Fitting a nanobody to a Nocardia DUF4351 domain

A surface that mixes hydrophobic side chains with charged ones and exposed loop backbone poses an awkward problem: a binder has to cover the greasy parts without leaving polar groups cut off from both water and hydrogen-bond partners. The site considered here, on a DUF4351 domain-containing protein from Nocardia, is of that kind. Binding was never measured, and every structure and outcome below is a computed prediction.

Target sequence: MTTADRLLAKGEAKGRADTLRRQLALKFKSVPDQFTRLIDTATPEQMRTWTDRIIDAASPEEVFAP

Starting nanobody: EVQLVESGGGLVQAGGSLRLSCAASGFTFSSSYMGWYRQAPGKQRVVVASITSDGVTHYSNSVKGRFTISRDNAKNTVYLQMNSLKPEDTAVYYCAKVGLSEGGGYLKLSYYWGQGTQVTVSS

A model of the two together, with the target as the first chain:
């Protein structure tokens, strides 16, 4: 894996995380930090799950439920 | 130790009202994120309503407009006012403190549950 490959992968992960944070803020207005901090250590699987759920979720809790 | 004690459940006819209470101790209640959850027989426990430390509320679609969550920080108590009750609202209702914990380098939600209070809505 090259340095360029690592930077691209990091940029893509950051882009997904930033997008989810923006979607949460737009949809729910006020989201407690314990939910948004989960994104700091999210796996690709978690990001996929949460991004899918936010479409129909009525609350931040429904997005991040185990 | 965190303790949460629910009360106010019971049997009520459809269209009726109940008010649930949750007495909290063992943590700084005024800074906590609290929620009401419910579990019907054979179903998963799901969020009904939640409230931030500064009073921002969210509701599941099934209860929006009928239920109201509130908190009284002076009494360390969170409430759920349930109006226009339907048989579908029949469940054990749980109060929860929702926090954040770290394990293995990852953050995850942590839940402290009360014992639950039964709500039964007859037709």
């Amino acid at each position: 894996m090259t340095t360029a490959d690592r930077l691209l992968a990091k940029g893509e992960a950051k882009g997904r995380a930033d997008t989810l944070r923006r979607q949460l803020a737009l949809k729910f207005k006020s989201v407690p930090d314990q939910f948004t901090r989960l994104i700091d250590t999210a796996t690709p699987e978690q990001m996929r799950t949460w991004t899918d759920r936010i479409i129909d979720a009525a609350s931040p809790e429904e997005v991040f439920a185990p | 130790e965190v303790q949460l004690v629910e009360s106010g459940g019971g049997l009520v006819q459809a269209g009726g009202s109940l008010r649930l209470s949750c007495a909290a101790s063992g943590f700084t209640f005024s800074s906590s994120y609290m929620g009401w959850y419910r579990q019907a027989p054979g179903k998963q426990r799901v969020v009904v309503a939640s409230i931030t430390s500064d009073g921002v509320t969210h509701y599941s679609n099934s209860v929006k407009g009928r239920f109201t969550i509130s908190r009284d920080n002076a009494k360390n108590t969170v409430y759920l006012q349930m109006n226009s009750l339907k048989p579908e609202d029949t469940a054990v209702y749980y109060c929860a403190k929702v926090g954040l914990s770290e394990g293995g380098g990852y953050l995850k939600l942590s839940y402290y549950w009360g014992q639950g209070t039964q709500v039964t809505v007859s037709s």

Numbering is sequential along each chain, not an antibody scheme, and all edits are to the binder. In the starting model, the binder's CDR3 residues Leu100, Leu107 and Leu109 lay along the target helix that includes Phe35 and Leu38. CDR2 met the target loop from Phe28 to Pro32, while binder Tyr33 and Tyr37 hydrogen-bonded to target Glu61.

The first variant, K108Q in CDR3, was predicted to be harmless, ranking level with the start, which was retained. Lysine and glutamine alike only grazed target Leu38, so the lost charge apparently had little work to do there.

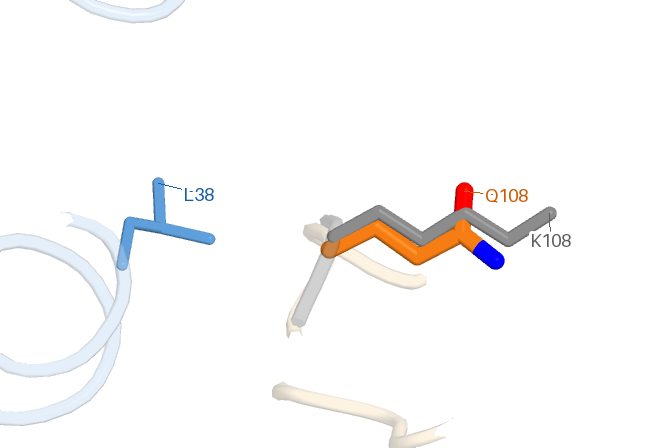
K108Q beside target Leu38, with the old side chain gray, the new one orange and target residues blue. These views use one predicted model apiece and draw its polar contacts as dashes; the description keeps to bonds found in a majority of the models.

L107P, also in CDR3, left the ranking about unchanged and was not kept. Leucine had rested against target Arg37, Leu38 and Thr41, with a backbone hydrogen bond to Thr41. Proline lost that bond and the Arg37 contact. A new salt bridge from binder Glu102 to target Arg37 may have offset the losses.

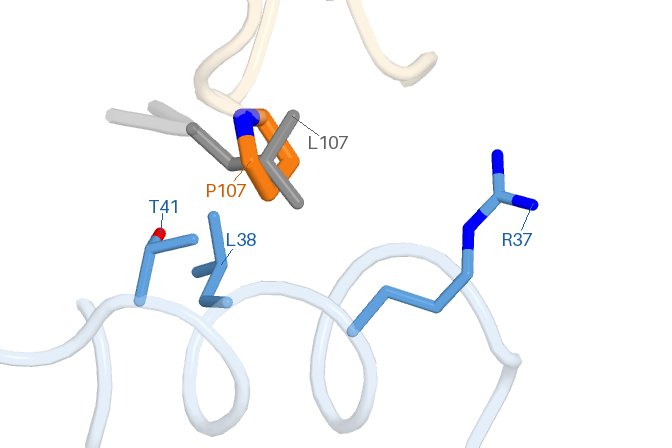
L107P with target Arg37, Leu38 and Thr41.

With H58Y in CDR2, the modelled interface improved, making this the best design so far. Both rings sat against target Phe28, Ser59 and Pro60. Histidine had hydrogen-bonded to the backbone of Phe28, whereas tyrosine reached the backbone of target Lys29 and Ser30. Its hydroxyl, which can both donate and accept, probably suited this loop better.

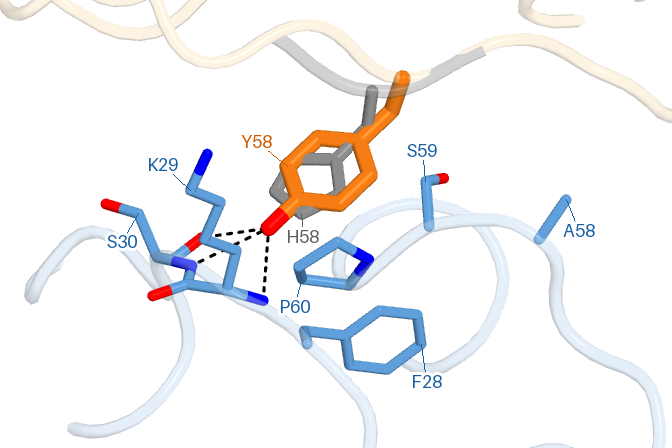
H58Y among target Phe28 to Ser30 and Ala58 to Pro60.

K108Q, tried again with Tyr58 in place, ranked about the same and was set aside. Either side chain merely brushed target Leu38, as before.

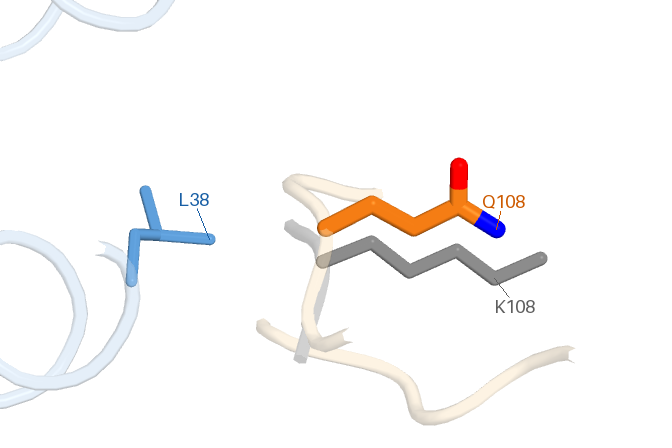
K108Q next to target Leu38.

Y33M in CDR1 ranked far worse than the best design so far. Tyrosine had covered target Pro32 and Phe35, but methionine reached only Phe35. Binder Val56 also left target Ser30, and binder Tyr58 left target Phe28, suggesting that the flexible replacement disturbed the seating of CDR2.

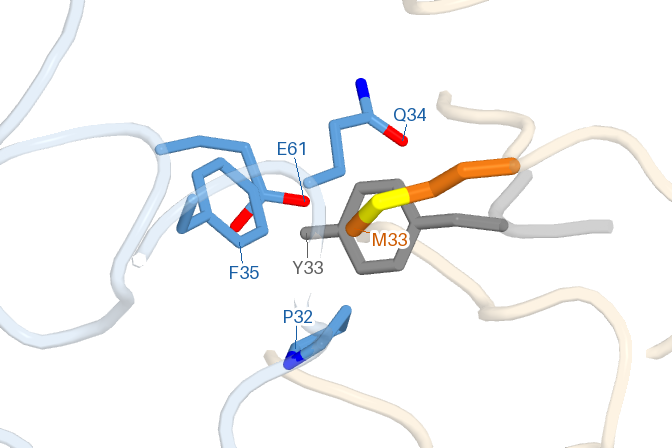
Y33M with target Pro32, Gln34, Phe35 and Glu61.

Y33E was predicted to be very harmful. The nanobody could no longer be placed reliably, so no new contacts can be described. Plausibly, a carboxylate was a poor cover for target Pro32 and Phe35 and was repelled by nearby target Glu61.

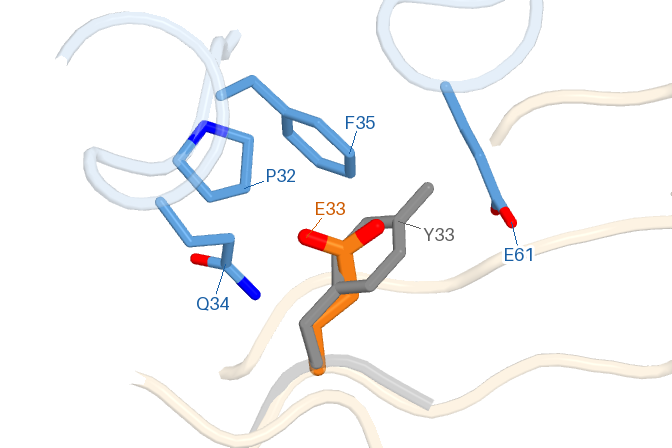
Y33E laid onto the earlier design's pose, with target Pro32, Gln34, Phe35 and Glu61.

T52E in CDR2 was expected to hurt. Glutamate preserved threonine's contact with target Pro32 and added a hydrogen bond to target Ser30, but binder Val56 lost its hold on that serine. The new bond may not have repaid the lost packing and the cost of drawing a charge out of water.

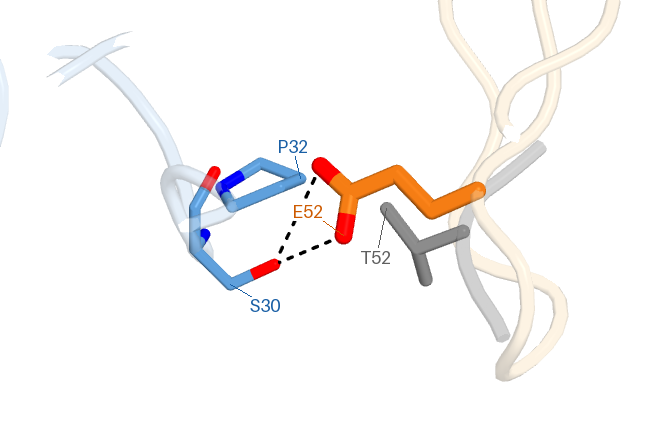
T52E beside target Ser30 and Pro32.

With L109F in CDR3, the modelled interface deteriorated sharply. Leucine had nestled against target Phe35, Leu38 and Phe64. Phenylalanine touched these and also target Glu61, Ala65 and Pro66, but binder Thr52 came off target Pro32 and binder Leu100 off target Arg37. The larger ring seems to have won its extra contacts at the expense of the fit elsewhere.

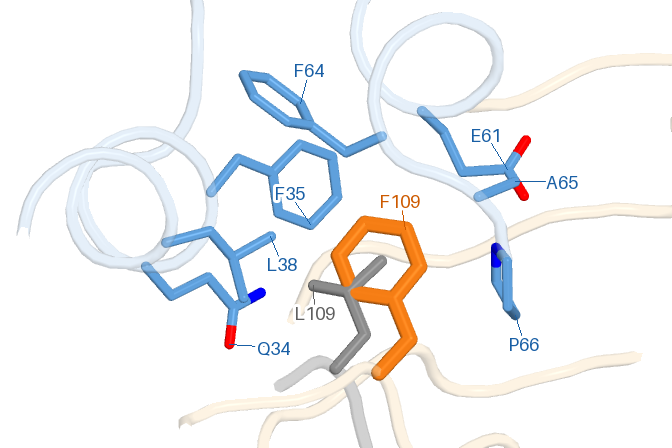
L109F with target residues including Phe35, Leu38, Glu61, Phe64 and Pro66.

L109G ranked far worse and gave no trustworthy complex. Glycine has no side chain to cover target Phe35, Leu38 and Phe64. Taken with the phenylalanine result, this points to a hydrophobic patch that suits something close to leucine in size and shape.

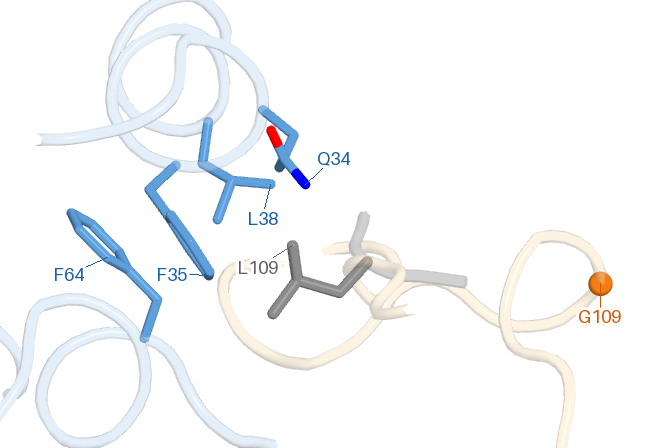
L109G overlaid on the earlier design's pose, with target Gln34, Phe35, Leu38 and Phe64.

D54H in CDR2 was predicted to be harmless but brought no gain, so it was dropped. Aspartate had only skimmed target Ser30, and histidine found no consistent partner, as might be expected at the rim of an interface.

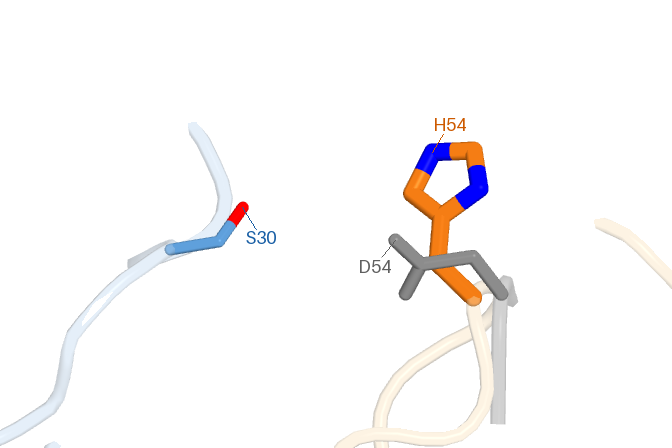
D54H near target Ser30.

Y58N+V98L+K108G was expected to hurt badly, leaving the binding geometry unresolved. Asparagine removed the ring that had lain against target Phe28, Ser59 and Pro60. However, binder Val98 had made a backbone hydrogen bond to target Gln34, and glycine could have loosened CDR3, so the blame cannot be assigned to one edit.

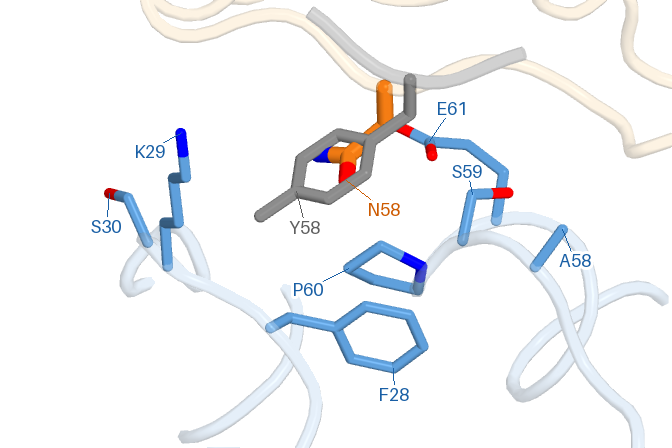
Y58N with target Phe28 to Ser30 and Ala58 to Glu61.

T52R ranked worse. Arginine kept the contact with target Pro32, leaned on target Ser30 and bonded to its backbone. Meanwhile binder Val56 lost that serine, and binder Tyr37 lost target Glu61. Since both charges fared poorly at this position, the trouble was probably a long, charged side chain of either sign intruding beside Val56.

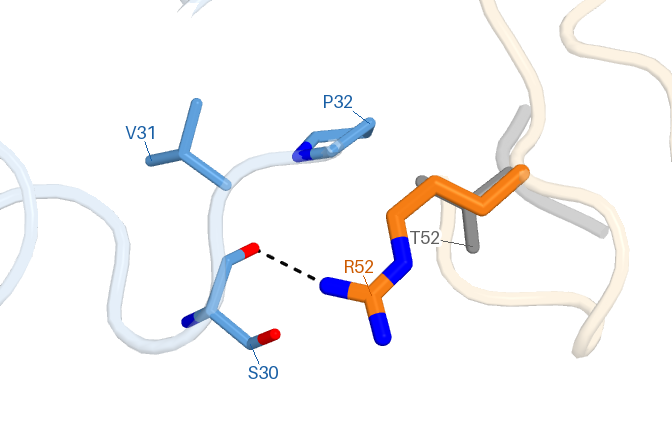
T52R against target Ser30, Val31 and Pro32.

Y59F+Y106T+Y111W made little difference to the ranking and was not carried forward. Binder positions 59 and 106 stayed in marginal contact with target Ala58 and Thr41, respectively. Binder Tyr111 had hydrogen-bonded to target Glu61, whereas tryptophan rested on target Pro66. The glutamate also lost binder Tyr37 but gained bonds from binder Tyr33 and Ser50, so its partners appear interchangeable.

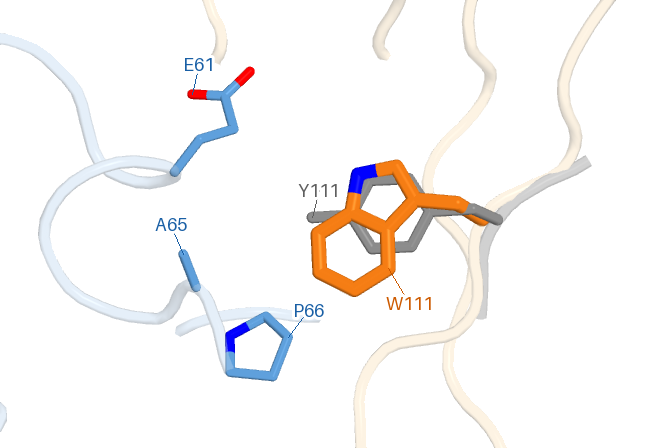
Y111W with target Glu61, Ala65 and Pro66.

D54T+Y59D+K108Q was predicted to be helpful, and these edits joined H58Y in the best design so far. Thr54 had no persistent target contact, Asp59 just reached target Ala58, and Gln108 lightly touched target Leu38, Gln46 and Pro66. Nearby, binder Tyr106 and the backbone of binder Leu107 engaged Gln46. The edited residues' own contacts do not explain the gain, and none can be credited individually, K108Q having been neutral alone.

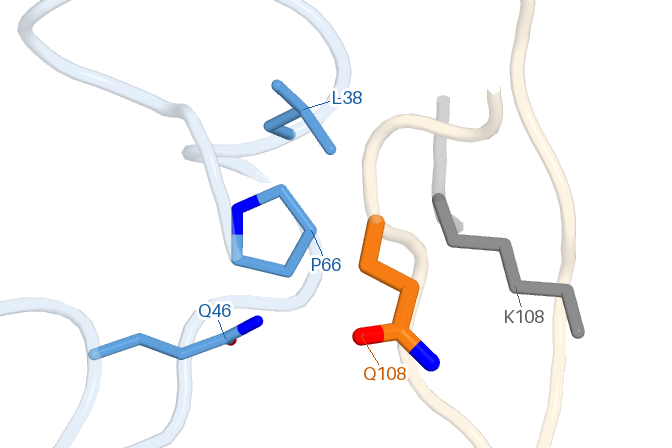
K108Q with target Leu38, Gln46 and Pro66.

Y33S ranked better and was added to the best design so far. Tyrosine had lain across target Pro32, Phe35 and Glu61, while serine kept Pro32 and hydrogen-bonded to target Gln34. Binder Ser50 took over from binder Tyr37 in bonding to Glu61, and binder Val47 closed against that glutamate. A very small, neutral polar side chain may have let the surfaces settle differently, in a way methionine and glutamate did not.

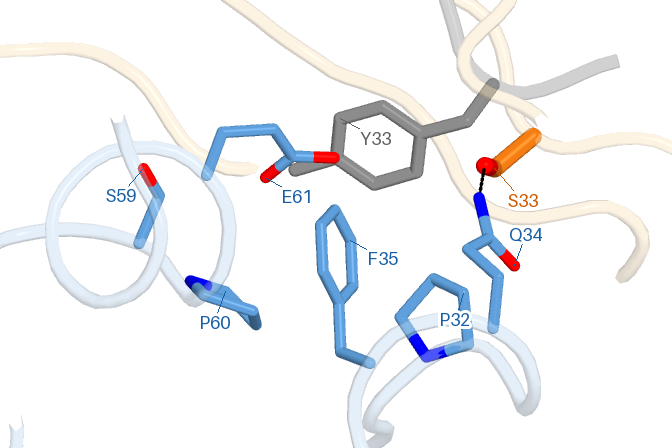
Y33S with target Pro32, Gln34, Phe35 and Ser59 to Glu61.

V56W+L109G+Y111L was predicted to be strongly harmful, and no dependable pose emerged. Beforehand, binder Val56 had contacted target Lys29 and Ser30, binder Leu109 the hydrophobic patch, and binder Tyr111 target Pro66. L109G alone had already been as disruptive in an earlier background, so this variant says little about the other edits.

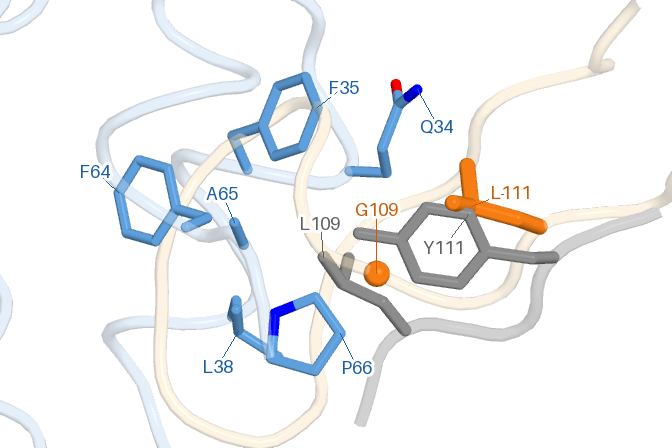
L109G+Y111L placed on the earlier design's pose, with target Gln34, Phe35, Leu38 and Phe64 to Pro66.

Y58S ranked far worse, with the nanobody's position on the target left uncertain. Tyrosine had covered target Phe28, Ser59 and Pro60 while bonding to the backbone of target Lys29 and Ser30. Serine retains a hydroxyl, but presumably lacked both the surface for that packing and the length to deliver the hydroxyl to the loop.

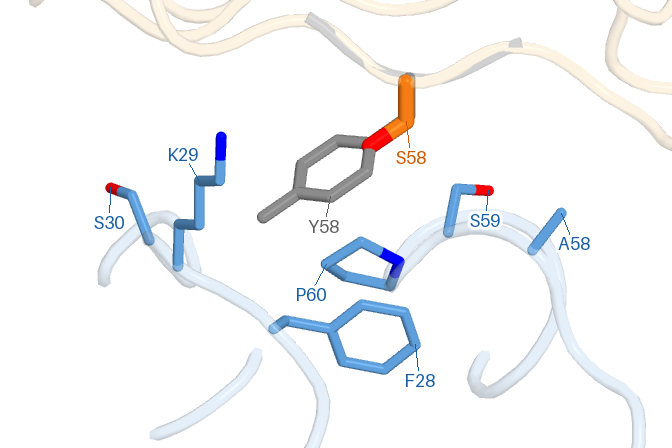
Y58S superimposed on the earlier design's pose, with target Phe28 to Ser30 and Ala58 to Pro60.

With S33T, the modelled interface deteriorated greatly, and serine stayed. Threonine maintained the hydrogen bond to target Gln34 but lost target Pro32. Binder Val56 also slipped from target Lys29, and binder Leu100 from target Arg37. Size alone is an unlikely cause, since tyrosine had been accommodated here. Branching next to the backbone may have spoiled the arrangement serine allowed, though the contacts only partly explain so large a drop.

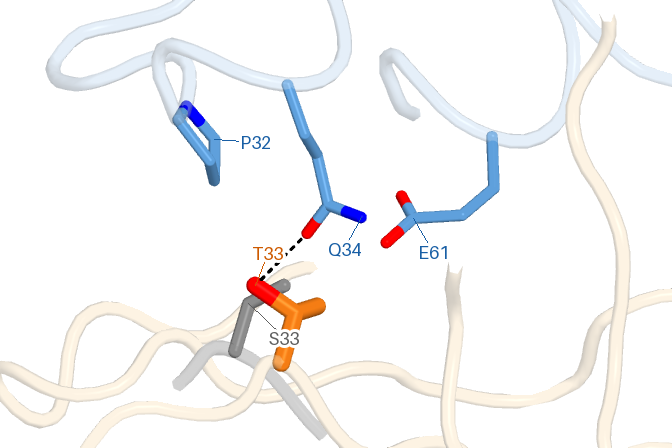
S33T with target Pro32, Gln34 and Glu61.

The best design overall was Y33S+D54T+H58Y+Y59D+K108Q, which ranked far better than the start and had a confidently predicted interface.

Final nanobody: EVQLVESGGGLVQAGGSLRLSCAASGFTFSSSSMGWYRQAPGKQRVVVASITSTGVTYDSNSVKGRFTISRDNAKNTVYLQMNSLKPEDTAVYYCAKVGLSEGGGYLQLSYYWGQGTQVTVSS

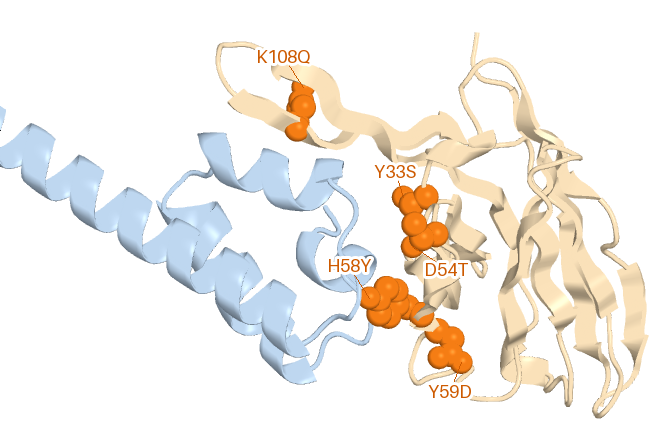
The whole final complex, with the target pale blue, the binder pale orange and side chains that differ from the start as orange spheres.

For this target, the predictions favor leucine at binder position 109, against target Phe35, Leu38 and Phe64, with binder Leu100 and Leu107 continuing along the helix. At binder position 58 they favor tyrosine, whose ring covers target Phe28, Ser59 and Pro60 while it hydrogen-bonds to the loop backbone. Serine was the best residue tried at binder position 33, facing target Pro32 and Gln34, and compact, neutral Thr52 suited CDR2 alongside Val56. Target Glu61 accepted various hydroxyl partners, ending with binder Ser50. Binder positions 54, 59 and 108 lie at the rim and leave room for variation.

The predictions argue against glycine or phenylalanine at binder position 109, losing the ring at 58, long charged side chains at 52, and methionine, glutamate or even threonine at 33. They also discourage buying a new contact at one position by pushing its neighbours off the target.